Engineer: The target is a bacterial PAS domain-containing protein: MRQGPHDELPIDRLFEESSDPVYIIDPPRDRIVEANAAGCRMLEYTREELLATPISDIHPAELPQLQTFFDVALADGANWTIALSCRTKSGKFLPTELALYLLDTGKELYVVGLLRDRSEHRG

The starting nanobody is: QVQLQESGGGLVQAGGSLRLSCAASGSISNINIIGWYRQAPGKLRELVAAIIVDIFEFYADSVKGRFTISRDNAKNTVYLQMNSLKAEDTAVYYCNAERHKRGSNADYWGQGTQVTVSS

Computed backbone of the complex, before any changes:
Amino acid sequence: MRQGPHDELPIDRLFEESSDPVYIIDPPRDRIVEANAAGCRMLEYTREELLATPISDIHPAELPQLQTFFDVALADGANWTIALSCRTKSGKFLPTELALYLLDTGKELYVVGLLRDRSEHRG
Amino acid sequence: QVQLQESGGGLVQAGGSLRLSCAASGSISNINIIGWYRQAPGKLRELVAAIIVDIFEFYADSVKGRFTISRDNAKNTVYLQMNSLKAEDTAVYYCNAERHKRGSNADYWGQGTQVTVSS
């Protein structure tokens, strides 16, 4: 059974077992508060490592764009981009599509991040 | 635009079940988040359950294990199966859909359906 600062989030086995990389994000604190197994594998972090890693470290040298990107999602309810790349733990840069969706639980404001590897797109 | 209409609310005894339906007048493809909120008198509106990016389901702690959200894309309908109902589930239930659209985002709400759980 997993434990950590996201224990109050109503996350179940469907979240964990999904093959799509998904993250629950607290942008003002620069933190990922939950990630499923696919999300951890894509970025090459264990869950514990990822929850301890600032989001700004995953998007190095893109900090102003990252801040604006999250601010729009918080204000407008969603945002997306192909202009941000993710650095994995091993140092590999992935060309990705990142979509954000505001998740307002009534108690907290989170952002759901869906990360997709663009190298899988076929013309 | 998309119009949402809830149905299936009503009066039910504690321990009972209800199934809510949310019919959409347009395609709900490309809807990023679709789900159910509820609001009891004197309380803030709270998220109950949602299908997020057509991939996973979110449930509030208070309903986890008792409520199930599901979706029928052919009928443009989202359902909330509510089992083991409790008095604290009494509220107006609203269907909500968010669509991310190039240039703007759209947020659609139904009119609400009353659920009343008697002891």

Analyst: The structures and binding effects, however plausible, are computed rather than measured.

Engineer: Numbering each chain sequentially, what does p.Glu98Gln do in the binder's CDR3?

Analyst: Computed binding goes up. Glu98 grazes target Gly77 and Leu102, and Gln98 only Leu102. These contacts explain little, though removing a charge near the interface may help. This mutant becomes the template.

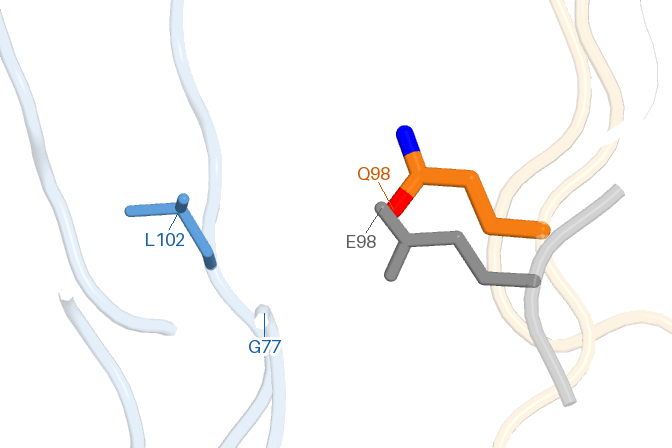
Replacement p.Glu98Gln is shown with target Gly77 and Leu102, the old side chain gray, the new orange and target residues blue. Only one of the repeated predictions is pictured each time, with dashes for its possible hydrogen bonds; the description keeps to bonds found in a majority of the models.

Engineer: What about p.Ile52Arg in CDR2 with p.His100Arg in CDR3?

Analyst: They are predicted to weaken binding greatly. Ile52 rests against target Leu103 and Val112, and His100 against target Gly77, Ala78 and Tyr101. The mutant cannot be placed reliably, but charges plausibly suit these largely nonpolar patches poorly.

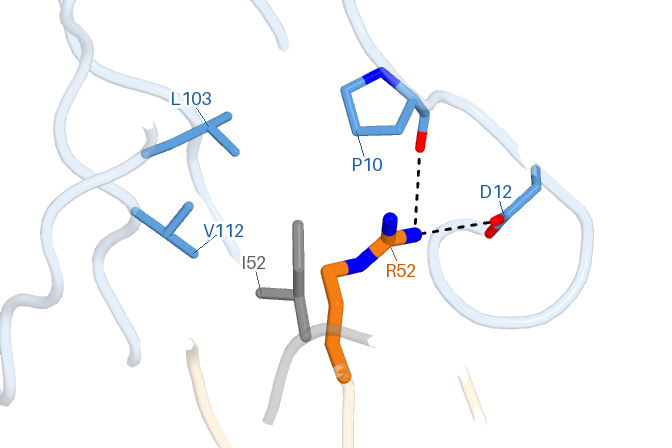
Replacement p.Ile52Arg appears with target Pro10, Asp12, Leu103 and Val112.

Engineer: And p.Ile55Met in CDR2 with p.His100Phe?

Analyst: Computed binding goes down sharply. In the template, Ile55 meets target Asp20 and Val22, while His100 lies by target Tyr101. No dependable pose emerges, and neither replacement can be blamed alone.

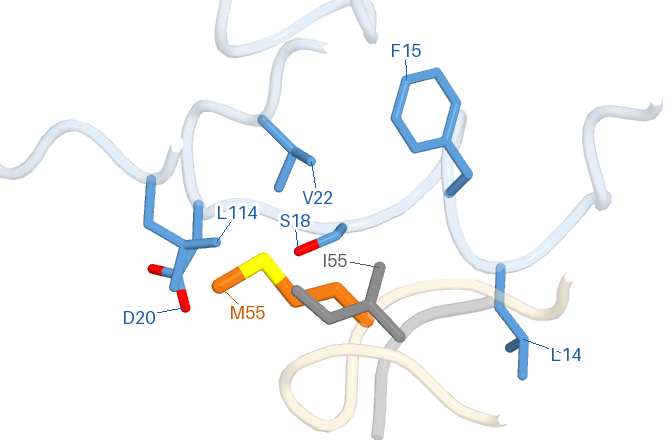
Replacement p.Ile55Met appears with target residues including Phe15, Asp20 and Val22.

Engineer: Suppose p.His100Phe comes with p.Asn32Met in CDR1?

Analyst: Predicted binding is about unchanged, so the template stays. Met32 loses asparagine's contact with target Tyr101, while Phe100 retains only Tyr101. The binder shifts, moving its Ile52 off target Leu103 and onto Ile24. Phe100 is tolerable here, which casts suspicion on Met55 or its pairing in the previous mutant.

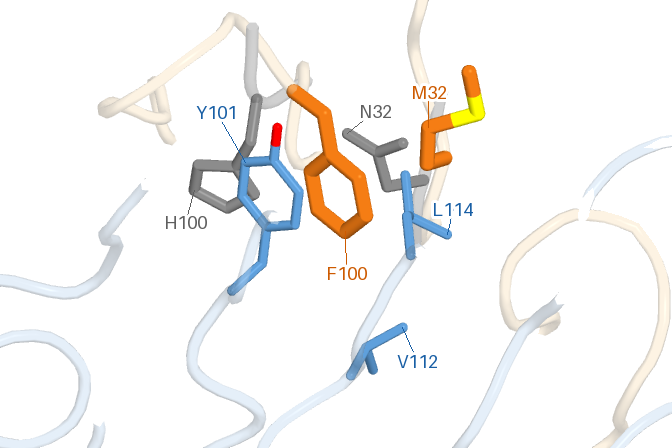
Replacements p.His100Phe and p.Asn32Met appear with target Tyr101, Val112 and Leu114, the old binder overlaid on the new pose.

Engineer: What does p.Ile33Leu do in CDR1?

Analyst: Computed binding holds roughly level. A light touch on target Tyr101 and Leu102 gives way to one on Leu103, apparently an even trade between similar side chains. Ile33 stays.

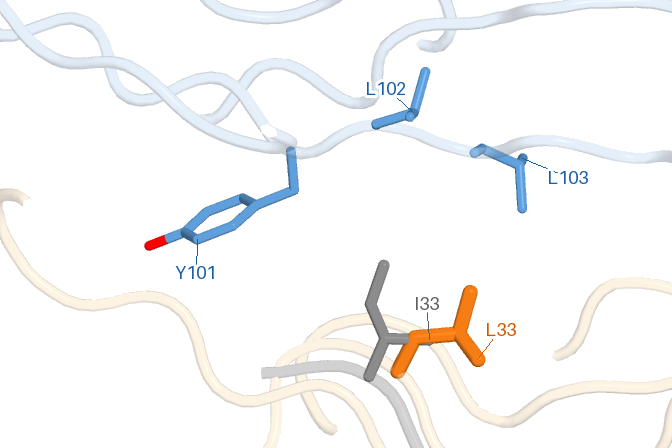
Replacement p.Ile33Leu appears with target Tyr101, Leu102 and Leu103.

Engineer: How about p.Ile55Asn with p.Lys101Arg in CDR3?

Analyst: This mutant is more likely to bind, by the model, and becomes the template. Asn55 trades packing against target Asp20 and Val22 for a hydrogen bond to Ser19. Neither lysine nor arginine at binder position 101 makes a lasting contact. The pose shifts, bringing binder Ile33 onto target Leu103, and binder Phe56 from target Phe15 to Glu34 and Ala35. An amide may suit this polar edge, though its effect is not isolated.

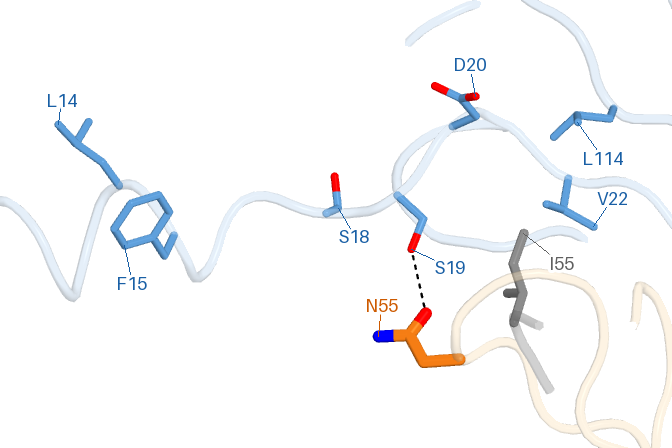
Replacement p.Ile55Asn appears with target residues including Ser19, Asp20 and Val22.

Engineer: And p.Asp54Gly in CDR2?

Analyst: It is expected to make little difference and is not kept. Asp54 hydrogen-bonds to target Ser19, whereas glycine, in a shifted pose, just brushes target Ser18 and Asn36. That bond seems dispensable.

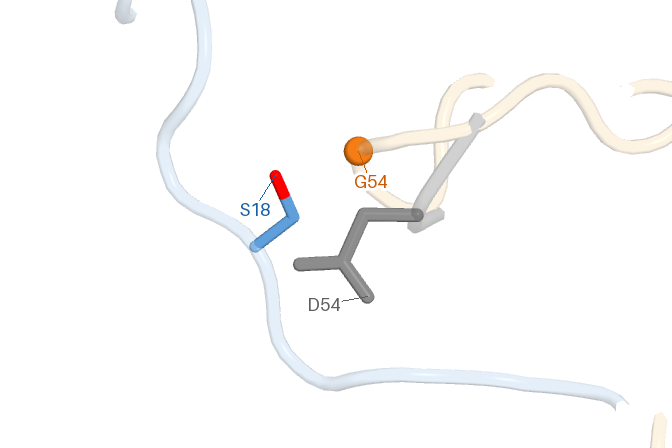
Replacement p.Asp54Gly appears with target Ser18, the old binder overlaid on the new pose.

Engineer: What follows from p.Glu57Leu in CDR2 with p.His100Gln?

Analyst: Computed binding goes down. Glu57 has no stable partner, while Leu57 reaches target Ile11. Gln100 exchanges target Tyr101 for packing and a backbone hydrogen bond at Leu102. As the pose shifts, binder Phe58 moves from target Glu34 to Thr105. These contacts do not readily explain the loss.

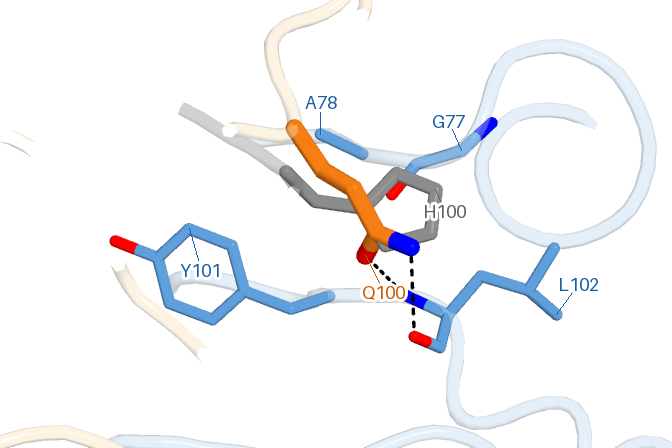
Replacement p.His100Gln appears with target Gly77, Ala78, Tyr101 and Leu102.

Engineer: And p.Glu57Leu with p.Val53Leu, also in CDR2?

Analyst: The pair is expected to hurt. Val53 only skims target Val22, whereas Leu53 lies against target Val22, Tyr101 and Leu114. Leu57 again meets target Ile11, and binder Phe58 makes the same move. The shared Leu57 is a plausible cause, but is never tried alone.

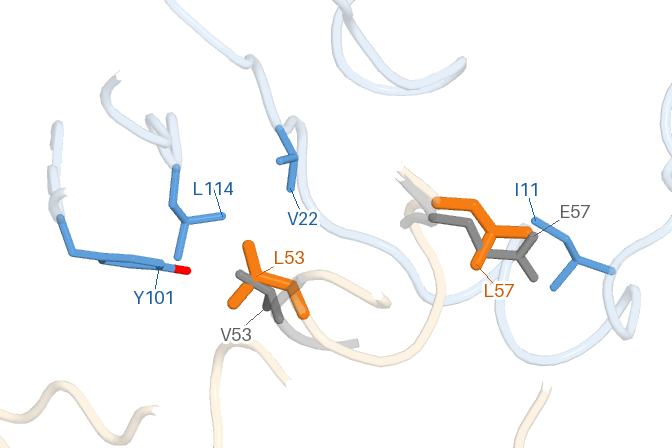
Replacements p.Val53Leu and p.Glu57Leu appear with target Ile11, Val22, Tyr101 and Leu114.

Engineer: What about p.Asn55Gln with p.Asn105Arg in CDR3?

Analyst: They are predicted to strengthen binding, and both enter the template. Position 55 switches its hydrogen bond from target Ser19 to Asn36. Asn105 hardly reaches target Asp76 and Ala78, but Arg105 rests on target Gly77 and hydrogen-bonds to the Leu102 backbone. In the shifted pose, binder Val53 settles on target Val22 and binder Phe58 on target Thr105, while binder Asn32 leaves target Tyr101. Longer polar side chains may reach better partners, though the credit cannot be divided.

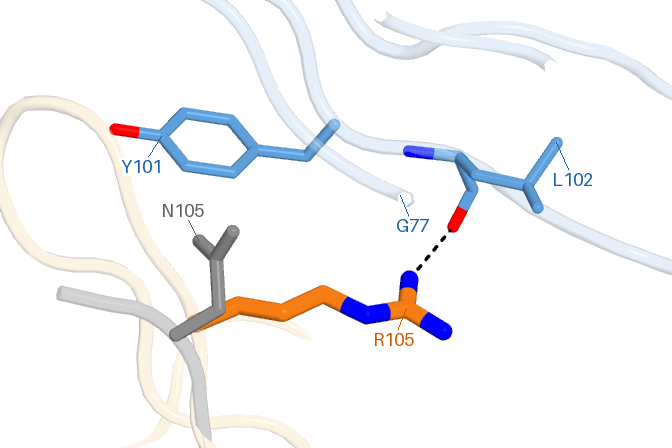
Replacement p.Asn105Arg appears with target Gly77, Tyr101 and Leu102, the old binder overlaid on the new pose.

Engineer: How do p.Ser104Gly and p.Arg105Ile fare in CDR3?

Analyst: The mutant is far less likely to bind, by the model, and has no trustworthy pose. Ser104 only grazes target Ala78 and Tyr101, but glycine may loosen the loop. Isoleucine's side chain also cannot hydrogen-bond to the target's Leu102 backbone. Either could matter.

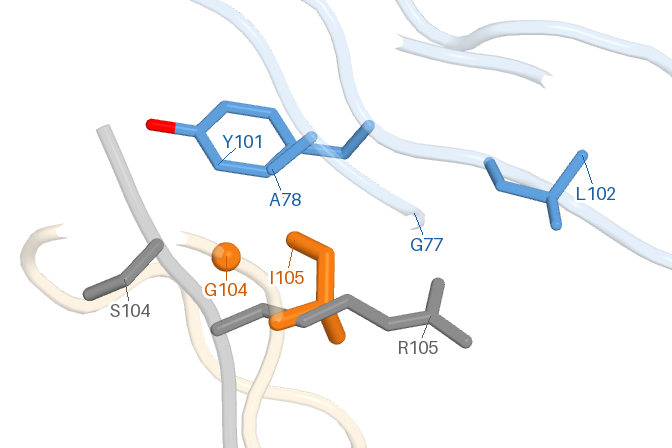
Replacements p.Arg105Ile and p.Ser104Gly appear with target Gly77, Ala78, Tyr101 and Leu102, the mutant overlaid on the template's pose.

Engineer: And p.Ile52Tyr with p.Val53Ile?

Analyst: Computed binding goes down steeply. Ile52 sits against target Ile24 and Val112. In a different pose, Tyr52 meets target Tyr101, Leu103 and Val112 and hydrogen-bonds to the Leu102 backbone. Ile53 keeps target Val22 and adds Tyr101. The extra bulk may not fit the template's arrangement.

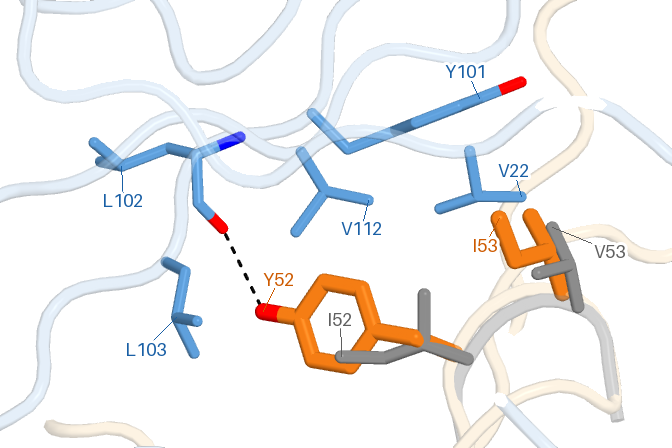
Replacements p.Ile52Tyr and p.Val53Ile appear with target Val22, Tyr101, Leu102, Leu103 and Val112, the old binder overlaid on the new pose.

Engineer: What do p.His100Val and p.Arg102Trp do in CDR3?

Analyst: They are expected to hurt badly. Val100 retains target Tyr101, but position 102 leaves target Trp80 for a patch including Glu97, Leu114 and Arg116. The binder shifts, and its Tyr37 and Arg105 lose their hydrogen bonds to the target backbone at Asp104 and Leu102. Accommodating tryptophan may cost more than its packing returns, though valine could contribute.

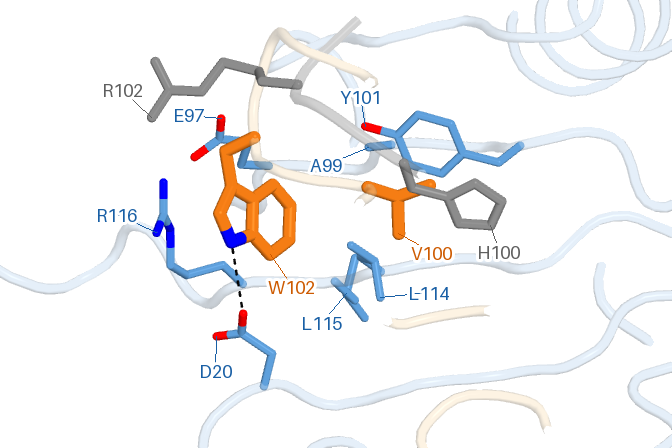
Replacements p.Arg102Trp and p.His100Val appear with target residues including Glu97, Tyr101, Leu114 and Arg116.

Engineer: And p.Gly103Asp in the same loop?

Analyst: It is predicted to weaken binding. Gly103 lightly touches target Ala78, Trp80 and Tyr101, while aspartate meets target Asn79 in a shifted pose. The loop may need glycine's small size or flexibility, or tolerate the charge poorly.

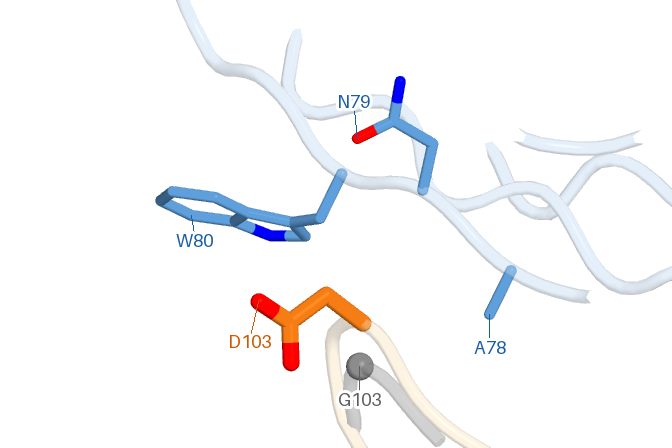
Replacement p.Gly103Asp appears with target Ala78, Asn79 and Trp80.

Engineer: What about p.Arg101Trp with p.Ser104Tyr?

Analyst: Computed binding stays much the same, so neither is kept. Binder position 101 goes from brushing target Tyr101 to resting on Leu9, while Tyr104, like serine, merely skims target Ala78 and Tyr101. The pose shifts and binder Arg105 gains a hydrogen bond to the target's Gly77 backbone, without evident benefit.

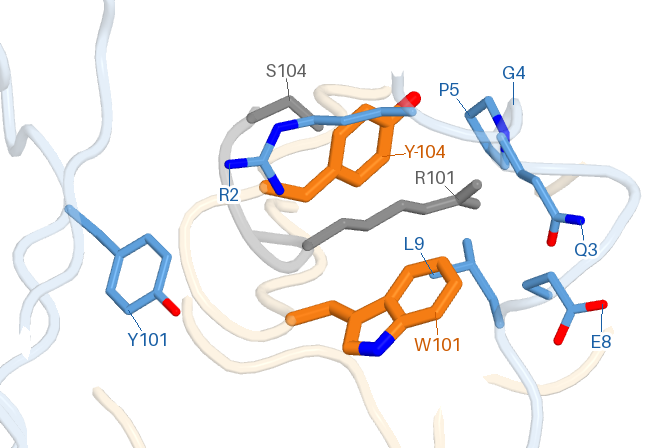
Replacements p.Ser104Tyr and p.Arg101Trp appear with target residues including Leu9 and Tyr101.

Engineer: Which design is best overall?

Analyst: The template carrying p.Glu98Gln, p.Ile55Gln, p.Lys101Arg and p.Asn105Arg has far better predicted binding than the start, with a confidently modelled interface. Its sequence is: QVQLQESGGGLVQAGGSLRLSCAASGSISNINIIGWYRQAPGKLRELVAAIIVDQFEFYADSVKGRFTISRDNAKNTVYLQMNSLKAEDTAVYYCNAQRHRRGSRADYWGQGTQVTVSS

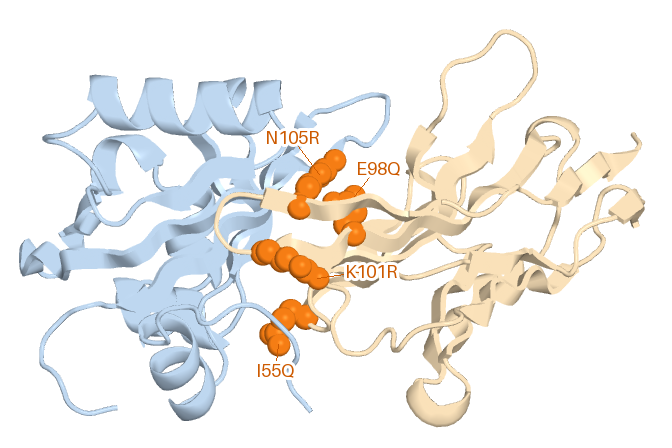
The final complex shows the target in pale blue and the binder in pale orange, with side chains that differ from the start as orange spheres.

Engineer: What does this target want from a binder?

Analyst: The predictions favor nonpolar side chains against its strands: binder Ile33 and Leu47 on target Leu103, binder Ile52 on target Ile24 and Val112, and binder Val53 and Phe56 around target Val22. Binder Phe58, His100 and Arg102 cover target Thr105, Tyr101 and Trp80, respectively.

They also favor neutral glutamine over glutamate at binder position 98, and side chains with the reach to form hydrogen bonds: binder Gln55 to target Asn36, and binder Tyr37 and Arg105 to the target backbone at Asp104 and Leu102.

They disfavor aspartate at binder position 103. Paired replacements also suggest avoiding charge or extra bulk at 52, leucine at 57, tryptophan at 102 and isoleucine at 105. Added contact alone does not reliably improve predicted binding.